# Mutations in a minibinder against a transposase IS200-like domain-containing protein

An aspartate on a loop, flanked by accessible backbone groups, marked one end of the site on the target, a transposase IS200-like domain-containing protein from Verrucomicrobiota. The binder was a 63-residue minibinder with two helices. Every structure and every effect on binding described here came from computation rather than experiment.

Target sequence: MARPPKIPNLLRPDQDTIYFLTICVQDRIPILNNQAVWNACLQTILEFDRWHVFAFILMPDHVHALVAPYDRDHSVSDFSRWFKVGVRKKVKADWRWQEGSFDRLLRHDESASEKWEYMRHNPVRAGLVQEASDWPYQIGLHQ

Starting binder sequence: SRENRERFVRLLKKAAFAVRLIREAEEKGESESSIEALLSVLVSLLRKAEAVLRKIIEEEAEQ

Folding the sequences together gives this model.
Amino acid sequence: MARPPKIPNLLRPDQDTIYFLTICVQDRIPILNNQAVWNACLQTILEFDRWHVFAFILMPDHVHALVAPYDRDHSVSDFSRWFKVGVRKKVKADWRWQEGSFDRLLRHDESASEKWEYMRHNPVRAGLVQEASDWPYQIGLHQ
Amino acid sequence: SRENRERFVRLLKKAAFAVRLIREAEEKGESESSIEALLSVLVSLLRKAEAVLRKIIEEEAEQ
Repeated sequence: MARPPKIPNLLRPDQDTIYFLTICVQDRIPILNNQAVWNACLQTILEFDRWHVFAFILMPDHVHALVAPYDRDHSVSDFSRWFKVGVRKKVKADWRWQEGSFDRLLRHDESASEKWEYMRHNPVRAGLVQEASDWPYQIGLHQ
Repeated sequence: SRENRERFVRLLKKAAFAVRLIREAEEKGESESSIEALLSVLVSLLRKAEAVLRKIIEEEAEQ
């Protein structure tokens, strides 16, 4: 019994290529956790229509995201670059992002919901809040 | 074109997401300025979707 081949869905993100992405402030300066930066992040990720953002969390000196392309012609580094530029423009930043980013493709045995649970508890592990639901700068999961 | 039709759908999906974020912000009691920022994004997405729709209509009128 043969498996059906994977067929790209041009109207939906590629479910098999979900990236876990981390983008850090240069020198890890903890300057991101405020409403202006959060609004800029939301506007930026919503404006980029070639990538789907399943989940996103803003930490004081970095962001994490679960993202997938609608079209495999676009690299995750293109998303990262566009994100960095977009956020800095909107807040008229006097700070800089670290060059590059860390990205990792989710393994076949990983689920987006399990990864999101890990991500959303980052503020608790960092001692910023007692409950993950108390962290204001998060969205997820979203299909 | 197919590309334009697909882009139109993606923009509408992002607009729906922006609506969800606005509802969540209201439930959390976030400030008026935060909600206004999200509304501005929603309007921008709808304007882009309209522009893409105009391109689709123009493409079909040229046939």

Initially, binder Arg7, Arg10, Leu11 and Lys14 gathered around that aspartate, target Asp49, while binder Phe17, Leu21, Ala37 and Val41 lay along the target helix bearing Leu42 and Leu46. Each candidate was made from and compared with the baseline, the best design up to that point. All mutations were in the binder.

## Lys14Leu

Lys14, in helix 1, hydrogen-bonded to the backbone of target Ile45, Phe48 and Trp51 and rested against Leu46 and Asp49. Lys14Leu was predicted to reduce binding sharply. The candidate could not be placed reliably on the target, probably because leucine lacks the ammonium group that made those hydrogen bonds.

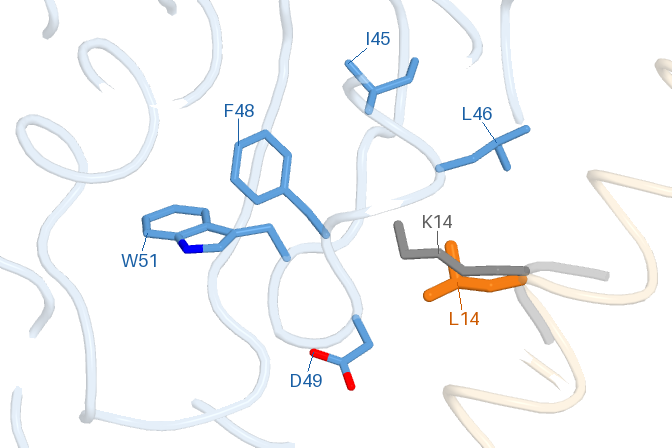
Lys14Leu is shown with the old side chain gray, the new one orange, and target Ile45, Leu46, Phe48, Asp49 and Trp51 blue. The close-ups each come from a single predicted structure, whose polar contacts are dashed; some don't hold up in repeat predictions, and the text doesn't count them.

## Leu45Phe

Leu45, in helix 2, only grazed target Leu46. With Leu45Phe in place, the target was predicted to be engaged less well than by the baseline. No dependable binding mode emerged, so crowding by the larger ring remained a conjecture.

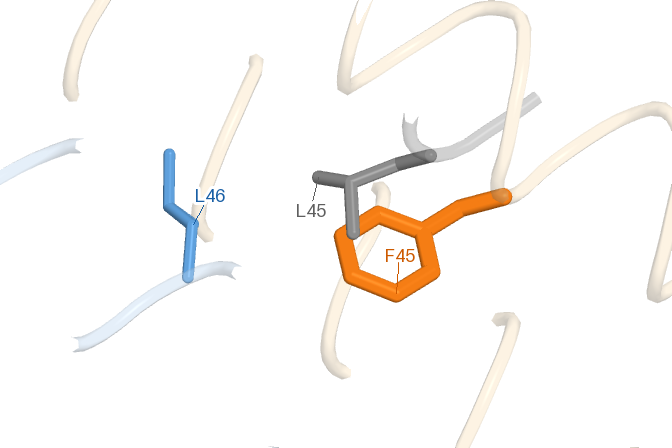
Leu45Phe is shown beside target Leu46.

## Lys13Leu, Lys28Leu and Leu45Gln

All three original residues made marginal contacts: Lys13 with target Leu11 and Arg12, Lys28 with target Pro136, and Leu45 with target Leu46. In this candidate, the computed interaction was weakened. Its placement was uncertain, and the loss could not be assigned to one mutation.

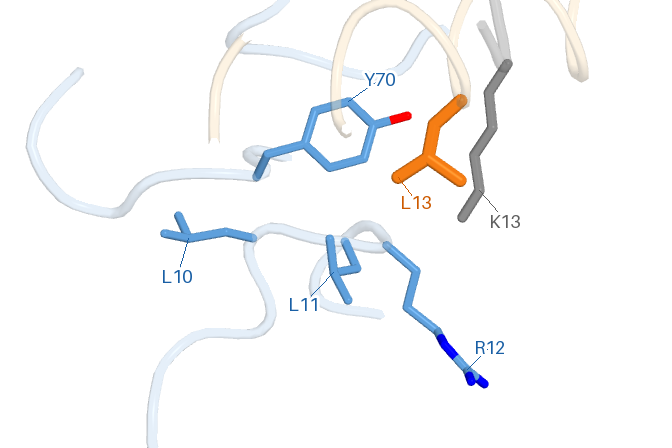
Lys13Leu is shown with target Leu10, Leu11, Arg12 and Tyr70.

## Leu21Phe

Leu21, in helix 1, lay against target Leu42. Once Leu21Phe was in the sequence, predicted affinity was lower. No reliable complex was obtained, although a rigid ring may have fitted this hydrophobic surface less well than leucine.

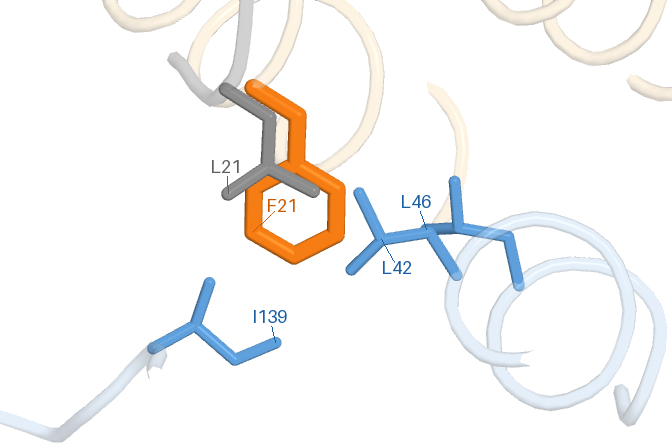
Leu21Phe is shown with target Leu42, Leu46 and Ile139.

## Arg20Phe

Arg20, in helix 1, had no persistent contact with the target. Introduced into this binder, Arg20Phe was a large improvement for predicted binding and was carried forward. The phenylalanine packed against target His142, and binder Arg10 gained a salt bridge to target Asp49 and packing with Asp49 and Arg50. An aromatic ring suits a histidine neighbour, and the pairing may have steadied the whole helix.

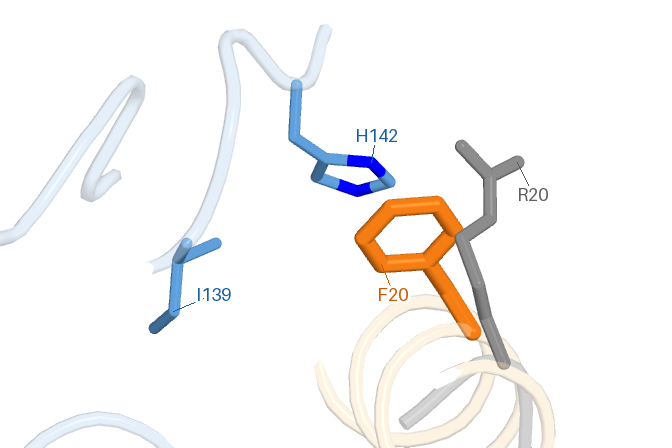
Arg20Phe is shown with target Ile139 and His142.

## Arg10Met, Phe20Tyr and Ala37Pro

Arg10 bonded to both the side chain and backbone of target Asp49 and touched target Leu11, Arg50 and Tyr70. Phe20 met target His142, and Ala37, in helix 2, brushed target Gln43. The candidate was predicted to lose affinity.

Met10 kept only target Tyr70, Tyr20 still met target His142, and Pro37 packed against target Gln43. Losing the arginine's bonds and placing proline in a helix were both plausible costs, but were not separated.

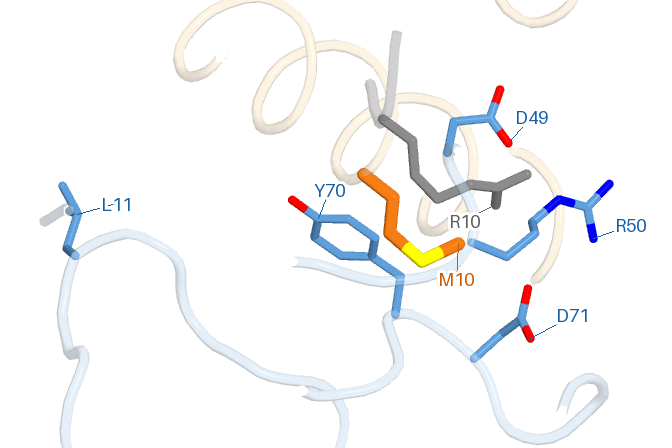
Arg10Met is shown with target Leu11, Asp49, Arg50 and Tyr70.

## Glu3Met, Phe20Asp and Leu45Ile

Glu3, early in helix 1, lightly touched target Arg50, while Phe20 rested on target His142 and Leu45 grazed target Leu46. The prediction for these mutations was greatly reduced binding. Ile45 packed against target Leu46, but Met3 and Asp20 held no lasting contact, and binder Arg10 lost its salt bridge. Removal of the ring at position 20 probably contributed.

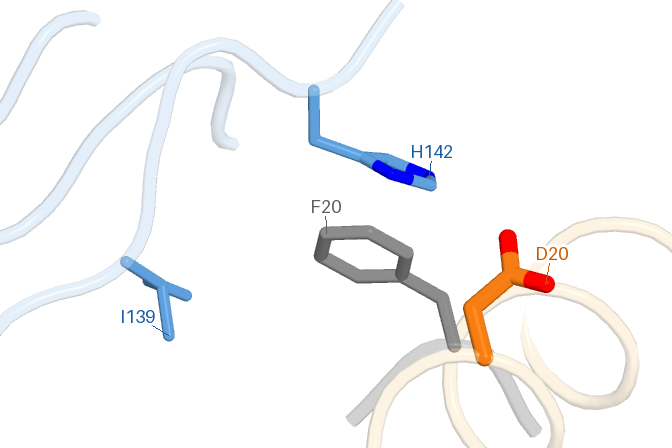
Phe20Asp is shown with target Ile139 and His142.

## Glu6Asp, Arg10His and Phe20Gln

In helix 1, Glu6 skimmed target Pro8 and Leu11, Arg10 paired with target Asp49, and Phe20 met target His142. With these mutations in place, modelled engagement was far poorer than the baseline's. Asp6 brushed target Tyr70, His10 kept the backbone hydrogen bond to target Asp49 without the salt bridge, and Gln20 had no stable partner. The missing charge pair and aromatic contact could both have mattered.

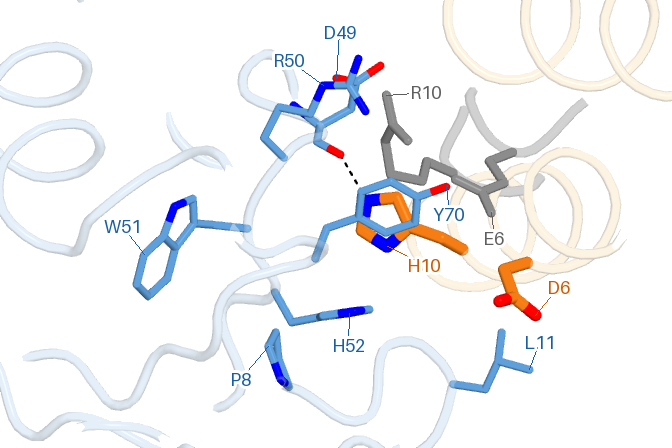
Arg10His and Glu6Asp are shown with target Pro8, Leu11, Asp49, Arg50 and Tyr70.

## Lys13Leu

In the baseline containing Phe20, Lys13 of helix 1 hydrogen-bonded to the backbone of target Leu11 and lay against target Tyr70. In the Lys13Leu candidate, the computed interaction was greatly weakened. Leucine kept neither contact, and binder Arg10 lost its salt bridge to target Asp49, suggesting that the lysine helped position this stretch of helix.

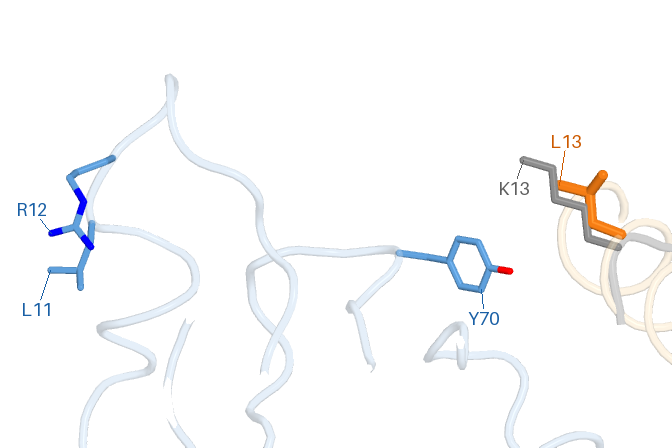
Lys13Leu is shown with target Leu11, Arg12 and Tyr70.

## Ser34Glu

Ser34, early in helix 2, hydrogen-bonded to target Gln35 and Asn39. Once Ser34Glu was in the sequence, expected affinity was lower. Glutamate engaged only target Gln35, and binder Lys28 lost a hydrogen bond to the backbone of target Pro136. The longer side chain apparently fitted these surroundings less well.

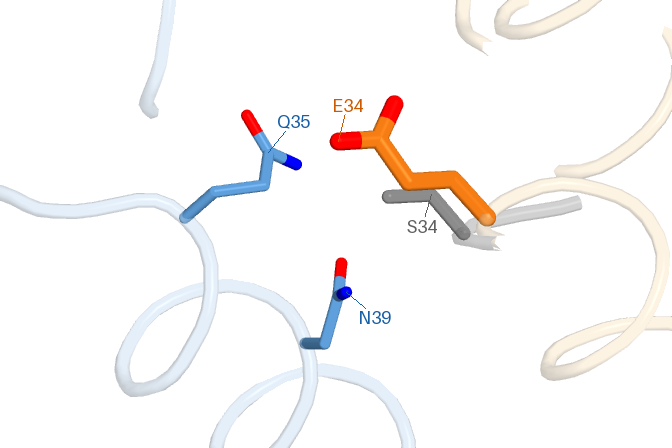
Ser34Glu is shown with target Gln35 and Asn39.

## Ala16Asp

Ala16, in helix 1, made no sustained contact with the target. Introduced into the baseline, Ala16Asp was an improvement for predicted binding and was retained. Aspartate made no sustained contact either, so the contacts did not explain the gain.

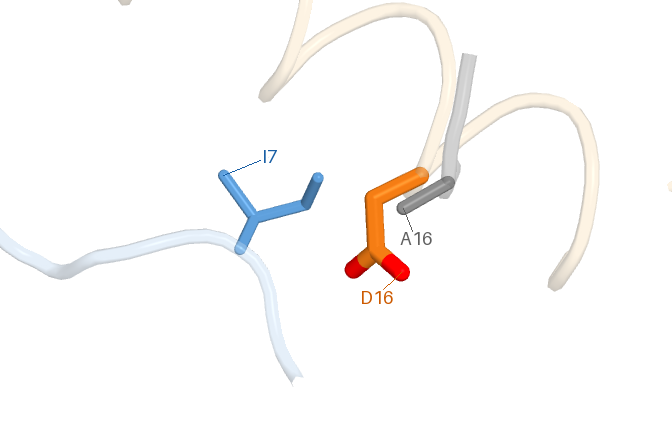
Ala16Asp is shown with target Ile7.

## Ser40Glu, Val41Ala and Lys48Arg

In helix 2, Val41 packed against target Gln43 and Leu46, whereas Ser40 and Lys48 had no regular partners. The candidate was predicted to gain affinity and became the baseline.

Glu40 hydrogen-bonded to target Gln43, Ala41 kept the valine's partners, and Arg48 bonded to the backbone of target Glu47 and formed a salt bridge with Asp49. Binder Ser31 and Ser33 gained hydrogen bonds to target Gln35 and Asn39, respectively. The smaller alanine may have let the helix settle closer, but no mutation's contribution was isolated.

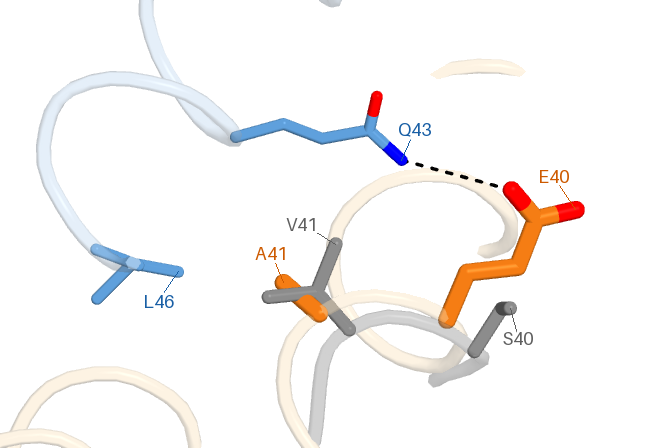
Val41Ala and Ser40Glu are shown with target Gln43 and Leu46.

## Glu6Val and Ala18Met

In helix 1, Glu6 scarcely reached target Leu11, and Ala18 sat against target Leu46. The pair of mutations was predicted to reduce binding severely. No trustworthy complex resulted. Methionine may have overfilled the space beside target Leu46, although an effect of Glu6Val could not be excluded.

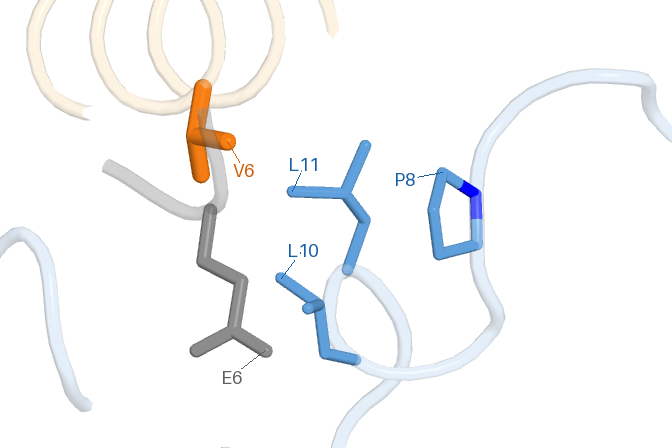
Glu6Val is shown with target Pro8, Leu10 and Leu11.

## Glu30Arg and Ser34Glu

Glu30, in the binder's connecting loop, brushed target Trp38 and Pro136, and Ser34 hydrogen-bonded to target Gln35 and Asn39. With both mutations in place, the target was predicted to be engaged better than by the baseline, and both were kept.

Arg30 packed against target Pro136, while Glu34 hydrogen-bonded to target Gln35 and Trp38 and lay against Trp38 and Leu42. Because Ser34Glu alone had been unfavorable, its effect seemed to depend on context. Arg30 may have removed repulsion between neighbouring binder glutamates, though the mutations retained in between could also have mattered.

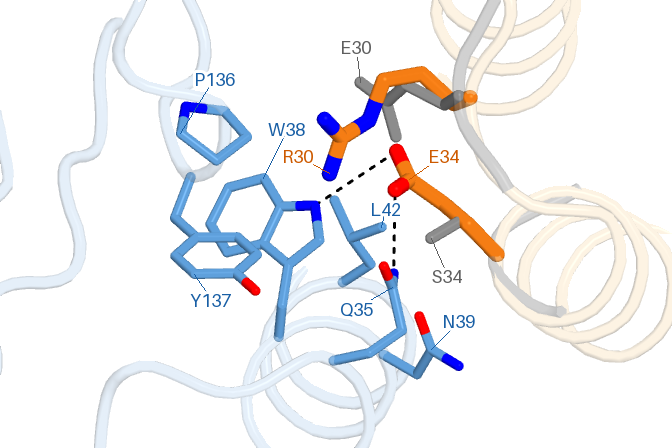
Ser34Glu and Glu30Arg are shown with target Gln35, Trp38, Asn39, Leu42 and Pro136.

## Arg48Met

Arg48 bonded to the backbone of target Glu47 and paired with target Asp49. In the Arg48Met candidate, the computed interaction was roughly preserved, and the baseline stayed unchanged. Methionine only grazed target Glu47. The arginine's bonds therefore appeared dispensable, perhaps because binder Arg7 and Arg10 already paired with the same aspartate.

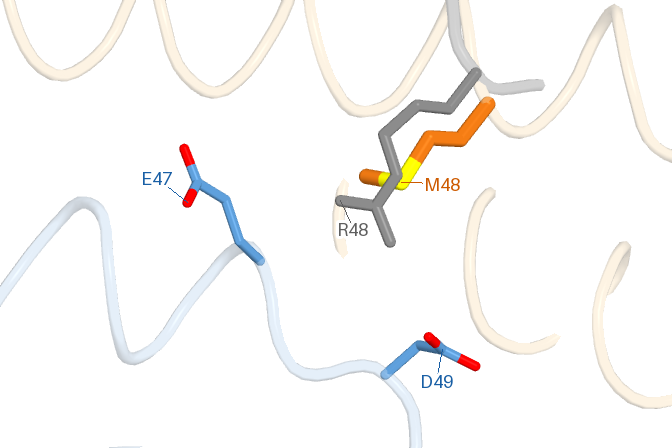
Arg48Met is shown with target Glu47 and Asp49.

## Glu34Gln and Ala37Asp

Glu34 engaged target Gln35, Trp38 and Leu42, and Ala37 nestled against target Asn39 and Gln43. Once both mutations were in the sequence, predicted affinity was much lower. Gln34 kept a hydrogen bond to target Gln35 but left Trp38 and Leu42, and Asp37 exchanged the alanine's contacts for a hydrogen bond to target Asn39. Lost packing at either position could have been responsible.

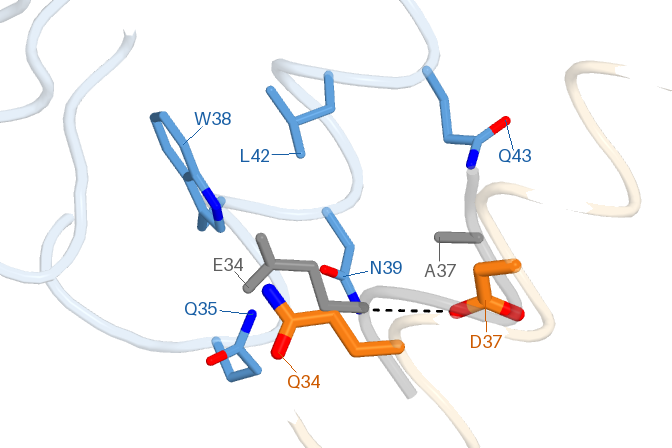
Glu34Gln and Ala37Asp are shown with target Gln35, Trp38, Asn39, Leu42 and Gln43.

## Arg2Glu, Leu38Gln and Leu45Gln

Arg2, in helix 1, had no consistent partner, while Leu38 and Leu45 of helix 2 covered target Leu42 and Leu46, respectively. Introduced together, these mutations were a major setback for predicted binding. Glu2 remained unengaged, Gln38 hardly reached target Leu42, and Gln45 still met target Leu46. Polar amides probably suited this hydrophobic patch poorly, though their separate effects were unresolved.

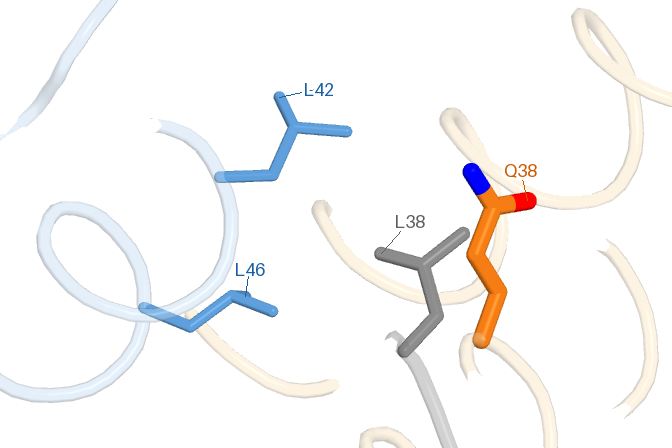
Leu38Gln is shown with target Leu42 and Leu46.

## Leu11Ile and Leu38Phe

Binder Leu11, in helix 1, lay against target Asp49, and Leu38 against target Leu42. The candidate was predicted to lose much of its affinity. The binder shifted, Phe38 spread over target Asn39, Leu42 and Gln43, Ile11 nearly lost target Asp49, and binder Arg10 lost its salt bridge. Either the larger ring or isoleucine's different branching may have displaced the helices.

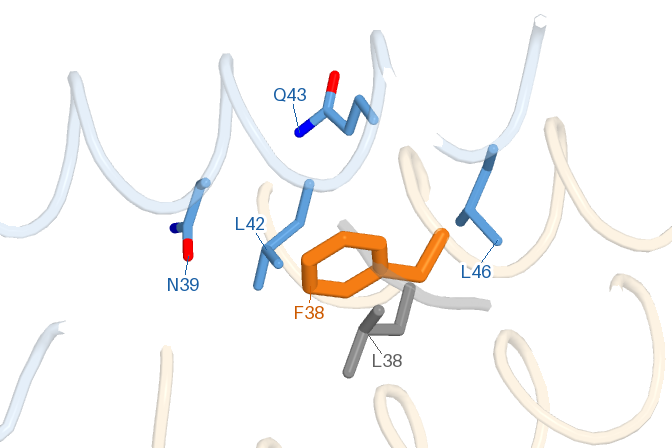
Leu38Phe is shown with target Asn39, Leu42, Gln43 and Leu46.

## Leu38Glu

Leu38 rested on target Leu42 in the baseline. The prediction for Leu38Glu was strongly reduced binding. Glutamate still touched that leucine, but binder Arg30 left target Pro136 and binder Ser33 lost its hydrogen bonds to target Asn39. Holding a charge against a hydrophobic side chain was probably costly and may have loosened this end of the interface.

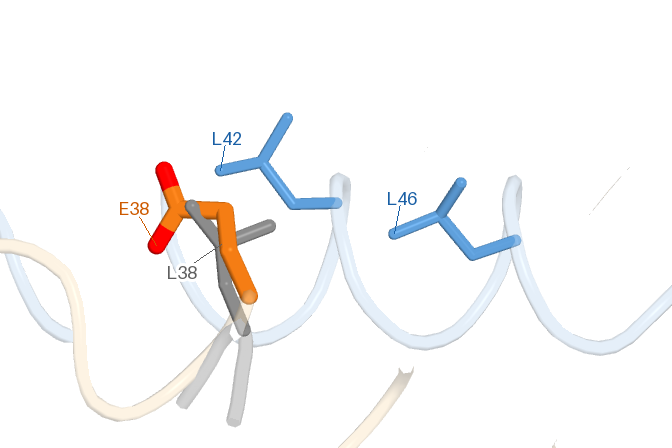
Leu38Glu is shown with target Leu42 and Leu46.

## The final design and the target's preferences

The best design combined Ala16Asp, Arg20Phe, Glu30Arg, Ser34Glu, Ser40Glu, Val41Ala and Lys48Arg. It was predicted to bind far better than the starting binder, with a confidently modelled interface.

Final binder sequence: SRENRERFVRLLKKADFAVFLIREAEEKGRSESEIEALLEALVSLLRRAEAVLRKIIEEEAEQ

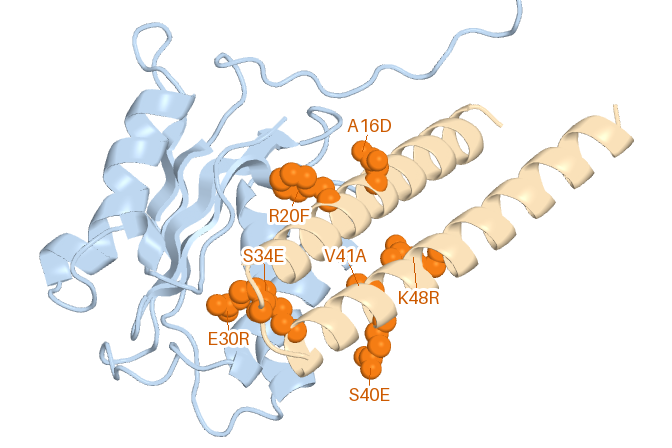
The final complex is shown with the target pale blue, the binder pale orange, and side chains that differ from the start as orange spheres.

On helix 1, the predictions favored long, basic side chains: Lys14 for the target backbone near Asp49, Arg10 for that aspartate itself, and Lys13 beside target Tyr70. They also favored Phe20, although its contact with target His142 was not evident in the final model, and Asp16, for reasons the contacts did not reveal.

Over target Leu42 and Leu46, the favored designs kept a hydrophobic binder face, with Phe17, leucines at 21, 38 and 45, and small alanines at 18 and 41. Alongside it, binder Ala37 fitted against target Asn39 and Gln43, binder Glu40 bonded to that glutamine, and binder Glu34 was favored in company with Arg30. Position 48 accepted arginine or methionine.

The predictions argued against leucine at binder positions 13 or 14, phenylalanine at 21 or 45, and negative charge at 38. Less directly, since the evidence came from combined mutations, they also discouraged replacing Arg10, placing polar residues at 20, or enlarging the side chains at 18, 37 and 38.